# Mutational analysis of a minibinder against a Rop-like protein

The target is a Rop-like protein from Hyphomicrobiales.

Target sequence: MSDFDEMQKKVRKLNSRAGNAKMELHDLAEDLPVNWGEIVAVAEKTYKVFAELDAAKKELAAMEAGA

Starting binder sequence: SSSSSSWSSEDAKRTLKLLLEILAILYALFLELEKNGASKDDLEKMRRIIRRFVSFAKEALSEIEESDGADDPEVKELKRELKASLAEIEEELS

Predicted starting complex, target first:
Amino acid sequence: MSDFDEMQKKVRKLNSRAGNAKMELHDLAEDLPVNWGEIVAVAEKTYKVFAELDAAKKELAAMEAGA
Amino acid sequence: SSSSSSWSSEDAKRTLKLLLEILAILYALFLELEKNGASKDDLEKMRRIIRRFVSFAKEALSEIEESDGADDPEVKELKRELKASLAEIEEELS
């Protein structure tokens, strides 16, 4: 499997994880004030997934531009 | 054949809707932190997280605008909504 194919696969997995992270954030918001103490941790988890996705998309774009 | 690096209208709609929803939820969660007396450190962490998502949204808007030659009406409306949401959030966090 090429480096390009591996990065495409990583982006697809990260897109799925981003959707799951959004659902977790939404579910926390629906249950407020229950578990309000978990807000920062869940938000940090959501940001981490989107930061990884953004980095992977930029790497994929760089591979396409260099090819 | 054309090799435009533009966003498809479906990808643009999906991304703009996701960012709108996430930003709305994050801001509501920030207000809940304030309401429940969260520490200044936790509030600042949340502000930083929200600002990073604002940056993601601004980058996406810029890319979609450059690629939006045959404008989908729903994309135009979502861009307008996201820009308004960003302006409100930045004002509240300033």
């Amino acid at each position: 499997m090429s480096d390009f194919d591996e990065m495409q696969k990583k982006v697809r997995k990260l897109n799925s994880r981003a959707g799951n992270a959004k659902m977790e954030l939404h579910d926390l918001a629906e249950d407020l004030p229950v578990n309000w103490g978990e807000i920062v941790a869940v938000a940090e988890k959501t940001y981490k997934v989107f930061a990884e996705l953004d980095a992977a998309k930029k790497e994929l774009a760089a591979m396409e531009a260099g090819a | 054949s054309s090799s435009s690096s533009s966003w498809s209208s479906e990808d643009a709609k999906r991304t703009l809707k996701l960012l709108l929803e996430i930003l709305a939820i994050l801001y509501a969660l920030f207000l809940e932190l304030e309401k429940n007396g969260a520490s200044k450190d936790d509030l600042e962490k949340m502000r930083r997280i929200i600002r990073r998502f604002v940056s993601f949204a601004k980058e996406a808007l810029s890319e979609i605008e450059e690629s939006d030659g045959a404008d989908d009406p729903e994309v135009k409306e979502l861009k307008r909504e996201l820009k308004a949401s960003l302006a409100e959030i930045e004002e509240e966090l300033s």

Every structure and every effect on binding described here is computed rather than measured.

## L26I and R52V

The first mutant, carrying L26I and R52V, is disfavored by the calculation relative to the starting design. On the binder's first helix, residue 26 shifts its contact from target L25 to A43. On the second, R52 lies against target Y47 and hydrogen-bonds to it, whereas valine hardly reaches the ring. Binder M46 and I49 gain contacts with target V40 and Y47, respectively, evidently without compensating. Both new residues are β-branched and suit helices less well, so either may contribute.

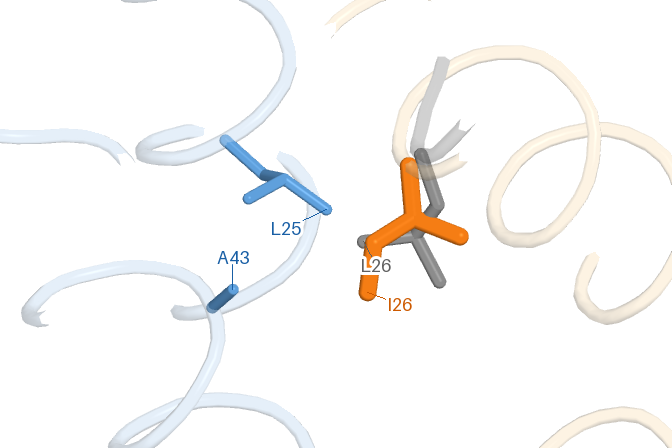
L26I beside target L25 and A43, with the old side chain in gray, the new one in orange and target residues in blue. These views use one predicted model apiece and draw its polar contacts as dashes; some don't hold up in repeat predictions, and the text doesn't count them.

## L29I and L33Q

Combining L29I with L33Q is predicted to be strongly deleterious. In the running best, still the starting design, L29 meets target A29 and I39, while L33 covers target W36, I39 and V40. The mutant cannot be placed reliably on the target. Changing one leucine's shape and making the other polar plausibly disrupts this hydrophobic patch.

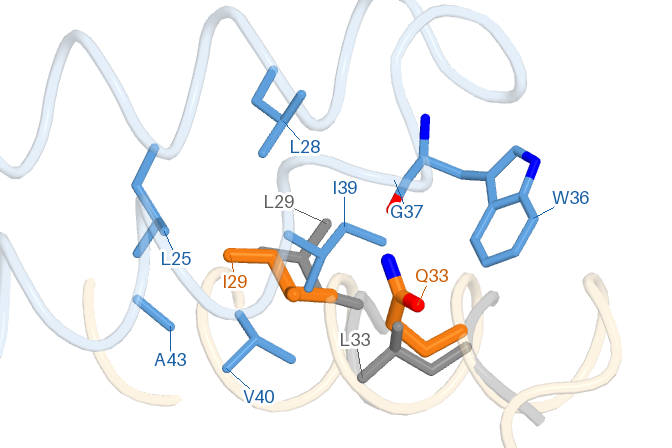
L29I and L33Q overlaid on the earlier pose, near target L25, W36, I39 and V40.

## I22K and L29V

The calculation heavily disfavors I22K with L29V. Binder I22 originally rests against target K22 and F50, so lysine would bring a positive charge close to another. Valine at 29 offers less reach toward target A29 and I39. No dependable binding mode emerges, leaving both explanations tentative.

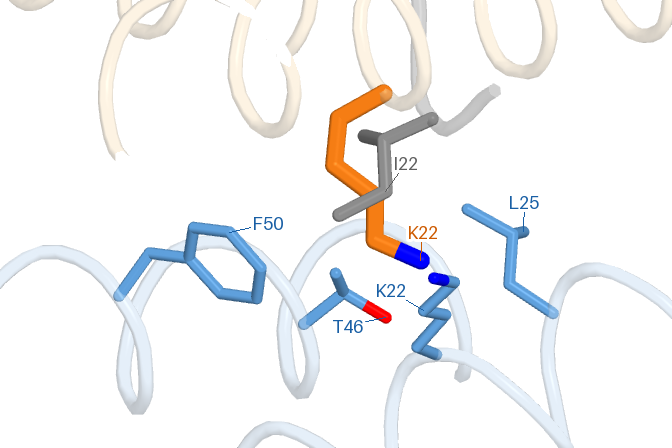
I22K among target K22, L25, T46 and F50.

## L29R and E59W

L29R together with E59W is predicted to be highly deleterious. Arginine introduces a charge where leucine meets nonpolar target A29 and I39. Tryptophan, on the second helix, removes both the salt bridge from E59 to target K58 and its like-charge proximity to target D54. The complex is uncertain, but three poor mutants sharing a change at 29 suggest that leucine matters there.

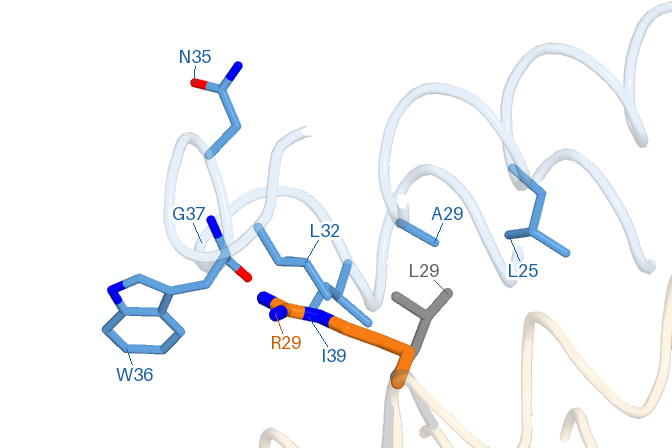
L29R superimposed on the earlier pose, near target L25, A29, L32 and I39.

## N36T and F53L

The pair N36T and F53L is predicted to be deleterious. Threonine only grazes target W36, against which asparagine rests. Leucine at 53 keeps target Y47 and F50 but loses T46, which binder I22 now touches. Further additions, including a salt bridge from binder D11 to target K57, do not rescue the mutant. The smaller side chains probably cover the target less completely.

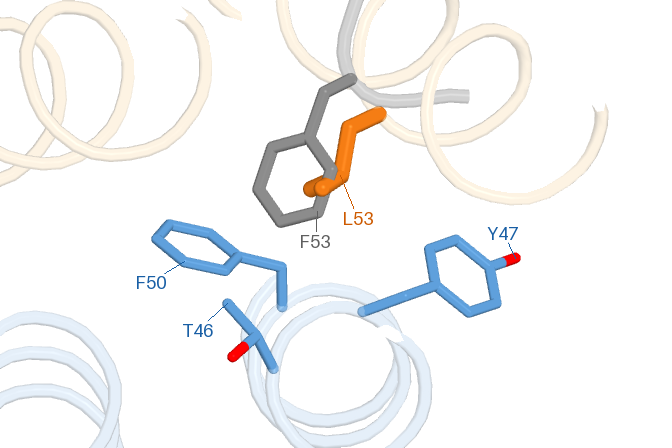
F53L facing target T46, Y47 and F50.

## F53Y and E59Q

A mutant bearing F53Y and E59Q is strongly disfavored by the calculation. Tyrosine stays against target Y47 and hydrogen-bonds to its backbone, but loses the contacts phenylalanine makes with T46 and F50. Glutamine gives up the salt bridge and only brushes target K58. Accommodating the hydroxyl may pull the ring out of its hydrophobic seat, although the two mutations are not separated.

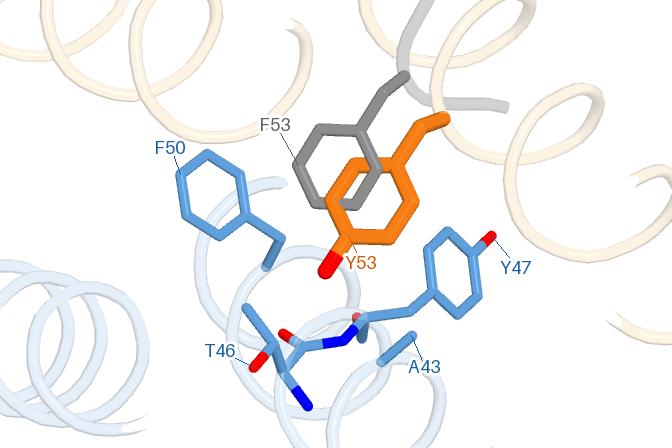
F53Y with target A43, T46, Y47 and F50.

## K45N and F56L

Introducing K45N and F56L is predicted to be severely deleterious. In the running best, K45 leans against target V40, presumably through its aliphatic stem, and F56 contacts target F50 and D54. Asparagine has less nonpolar surface than lysine and a lower helix propensity. Since no trustworthy arrangement is found, the contacts cannot show which mutation is responsible.

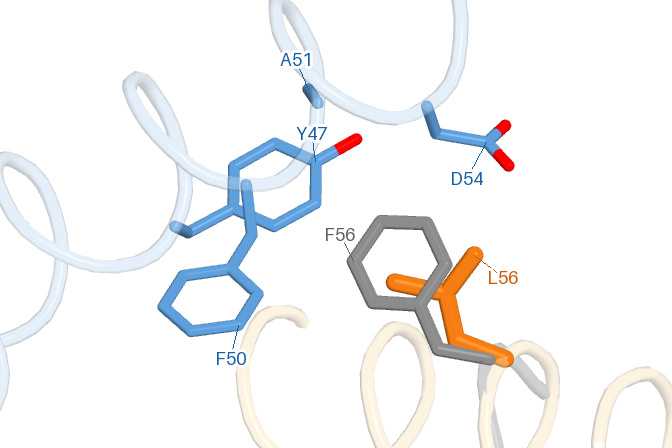
F56L laid over the earlier pose, near target Y47, F50, A51 and D54.

## N36Q and E63D

N36Q with E63D is predicted to be beneficial. Glutamine preserves the contact with target W36, and its extra methylene may fit the indole more comfortably while better suiting a helix. Neither glutamate nor aspartate at 63 engages the target consistently in these models, so the contacts do not clearly explain the gain. This mutant becomes the running best, and both mutations are carried forward.

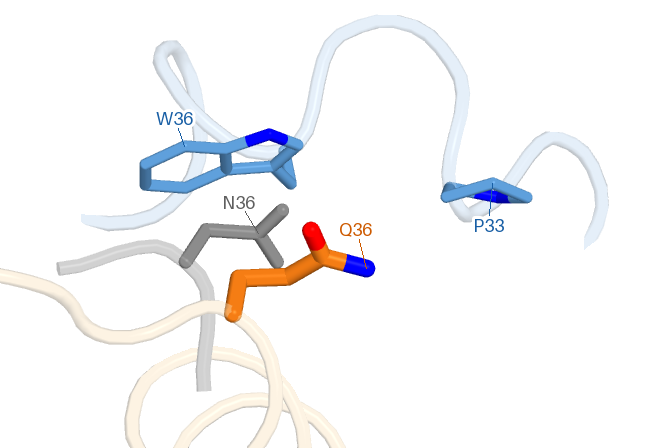
N36Q next to target P33 and W36.

## L18K and E59Y

Adding L18K and E59Y is markedly disfavored by the calculation. On the first helix, lysine retains leucine's contact with target F50 and hydrogen-bonds to N15, but no longer touches target K22. Tyrosine at 59 forfeits the salt bridge to target K58 and finds no lasting partner. A positive charge near target K22 may be costly, as may an exposed aromatic ring.

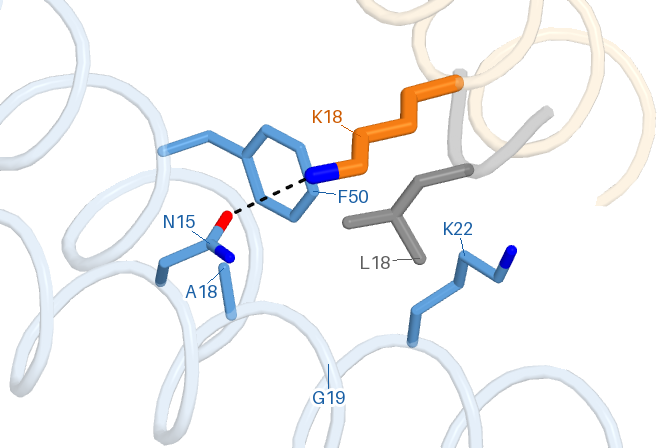
L18K amid target N15, A18, G19, K22 and F50.

## E21L and I22P

The effect of E21L with I22P is predicted to be neutral. Leucine trades the salt bridge with target K22 for packing against K22 and H26, while proline keeps target K22 but loses F50. Nearer the binder's N-terminus, W7 reaches target L60, and D11 and T15 form polar interactions with target K57. These additions may offset the losses and proline's usual cost in a helix. The running best is unchanged.

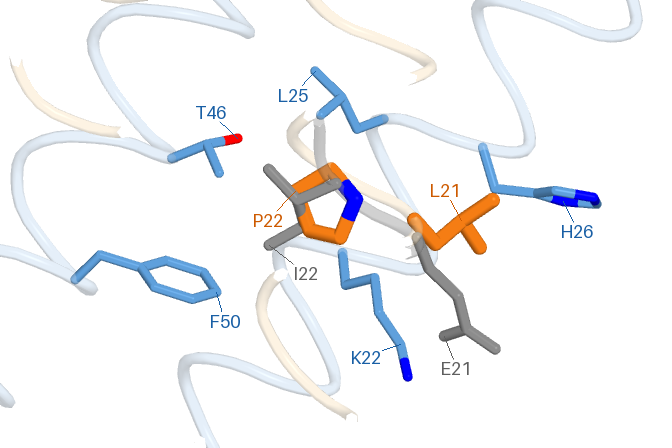
E21L and I22P opposite target K22, L25, H26, T46 and F50.

## L33F and F56Y

Together, L33F and F56Y are predicted to be strongly deleterious. Phenylalanine at 33 adds target V40 to the W36 and I39 contacts of the running best, but binder E32 loses target I39 and binder D42 loses target V40. The larger ring may crowd out its neighbors. Meanwhile, tyrosine at 56 keeps target D54 but leaves F50, surrendering an aromatic contact.

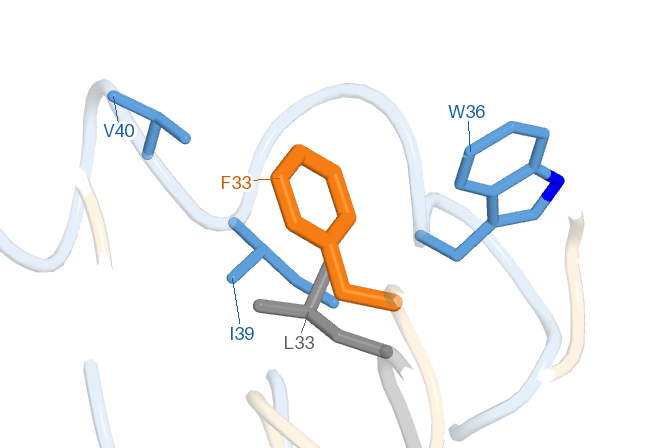
L33F against target W36, I39 and V40.

## L18T and F56L

The calculation favors L18T combined with F56L. Leucine at 56 adds target Y47 and A51 to the F50 and D54 contacts made by phenylalanine, suggesting that a flexible aliphatic side chain settles better here. Threonine at 18 keeps target F50 but releases K22, and binder E21 retains only its salt bridge to that lysine. Both mutations enter the running best.

The earlier poor result with F56L now points toward its partner, K45N, although the backgrounds also differ at 18, 36 and 63.

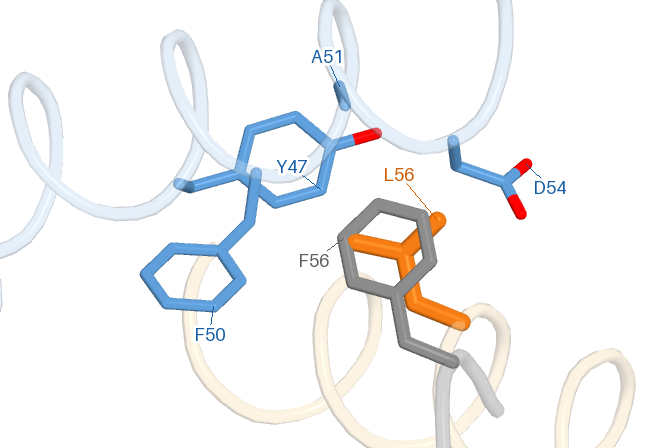
F56L surrounded by target Y47, F50, A51 and D54.

## Q36W and R52I

Q36W paired with R52I is predicted to be highly deleterious. In the current running best, Q36 both touches and hydrogen-bonds to target W36. Tryptophan extends to target P33 but loses that bond. Isoleucine at 52 still meets target Y47, as binder I49 now does, yet binder L56 loses target Y47 and A51, and binder E32 loses target I39. These scattered losses suggest that the helices sit less snugly.

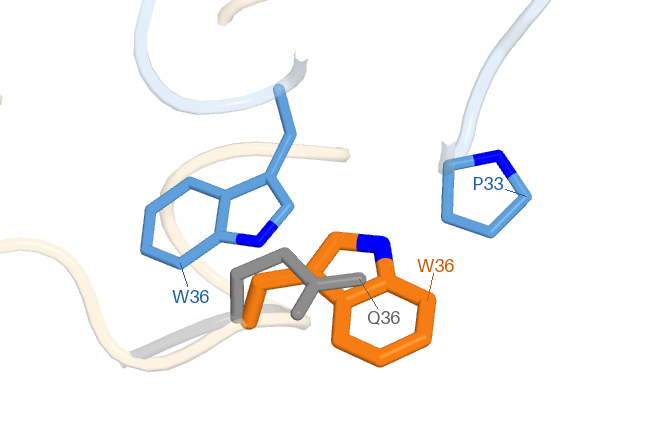
Q36W alongside target P33 and W36.

## R52L and E65D

The mutant with R52L and E65D is predicted to be neutral and is not retained. Leucine contacts target Y47 as arginine does in the running best, while residue 65 has no persistent target contact in either form. Binder E59 also moves away from target D54. Position 52 thus seems not to require a charge, and the poorer valine and isoleucine mutants may reflect β-branching or their accompanying mutations.

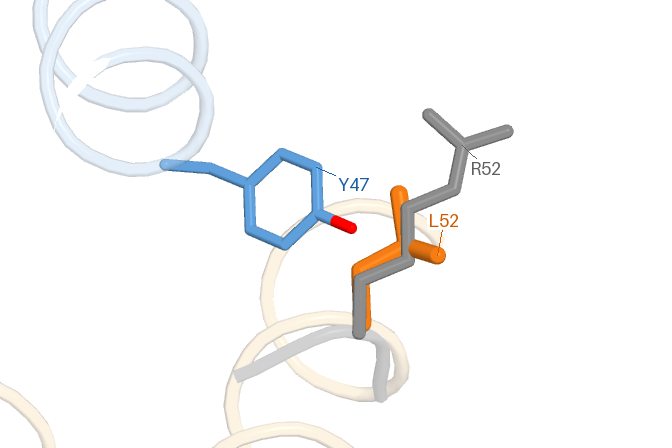
R52L beside target Y47.

## E21A and E59K

The calculation neither favors nor disfavors E21A with E59K, so the running best stands. The salt bridges to target K22 and K58 both disappear: alanine scarcely meets K22, and lysine only skims D54 and K58. Relief of the repulsion from target D54 may compensate, or these bridges may contribute little. Losing the K58 bridge is therefore unlikely to be the whole explanation for the earlier results at 59.

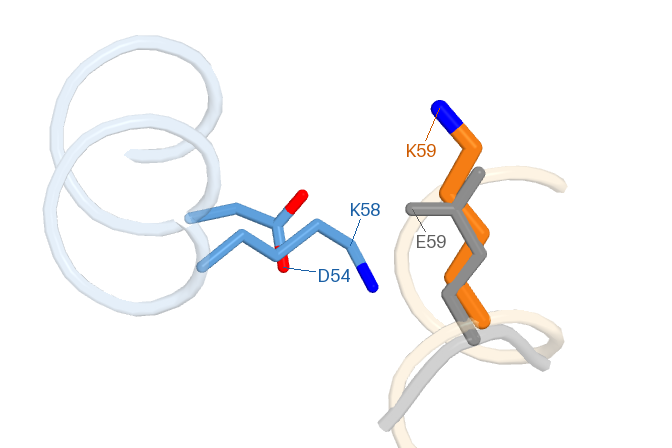
E59K near target D54 and K58.

## E21T and F53E

E21T with F53E is heavily disfavored by the calculation. Threonine removes the salt bridge to target K22, while glutamate puts a charge where F53 nestles among target T46, Y47 and F50. The mutant has no reliable docked structure. Because the mutants with leucine or alanine at 21 are neutral, F53E is the likelier cause.

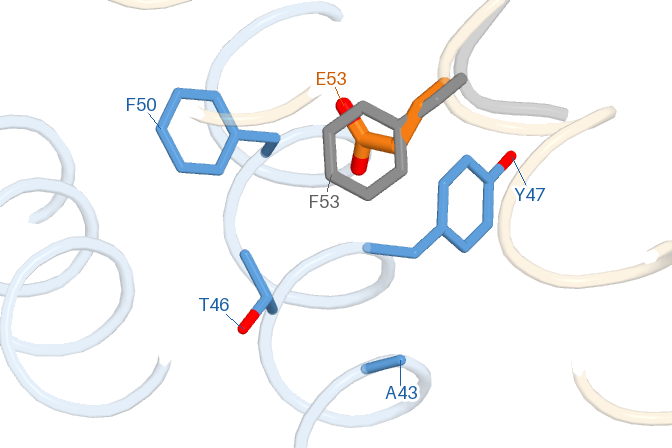
F53E mapped onto the earlier pose, near target A43, T46, Y47 and F50.

## L33K and L56V

Replacing two leucines through L33K and L56V is predicted to be severely deleterious. Lysine would place a charge against target W36 and I39, and valine is probably too short to span target Y47, F50, A51 and D54. The mutant's position on the target is unresolved, so neither effect can be confirmed.

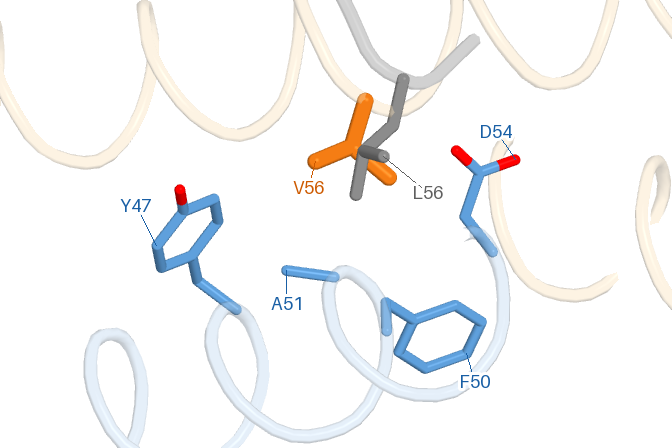
L56V with target Y47, F50, A51 and D54.

## The final design

The best design overall carries L18T, N36Q, F56L and E63D. It is strongly favored over the starting design by the calculation, and its interface is modelled with confidence. In this model, binder D63 joins E59 in forming a salt bridge to target K58, with both lying near target D54.

Final binder sequence: SSSSSSWSSEDAKRTLKTLLEILAILYALFLELEKQGASKDDLEKMRRIIRRFVSLAKEALSDIEESDGADDPEVKELKRELKASLAEIEEELS

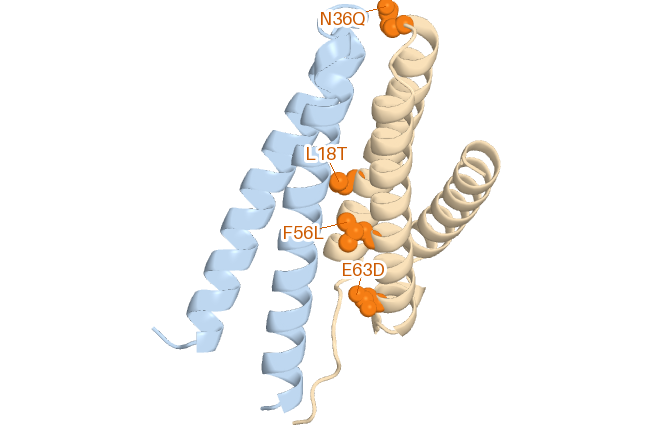
The final complex, with the target in pale blue, the binder in pale orange and side chains differing from the start as orange spheres.

## What the target asks of a binder

The predictions favor two helices presenting well-fitted hydrophobic side chains, with the caveat that every mutation was assessed in a pair. Leucines at binder positions 29 and 33 cover the target patch around A29, W36 and I39, and phenylalanine at 53 lies against target T46, Y47 and F50. Every mutant altering these three positions is disfavored. Leucine is the preferred residue at 56, where it reaches target Y47, F50, A51 and D54. Binder I22, I25, L26, M46 and I49 complete the nonpolar face.

Toward the edges, the favored design has a small threonine at 18, a glutamine at 36 that hydrogen-bonds to target W36, and a long lysine at 45 against target V40. Position 52 accepts arginine or leucine beside target Y47. The salt bridges from 21 and 59 appear dispensable.

The predictions argue against charged or polar groups at 29, 33 and 53, against β-branched replacements at 29, 52 and 56, and against added aromatic bulk at 33, 36 and 59. An extra contact or hydrogen bond is a poor trade when it displaces the existing hydrophobic packing.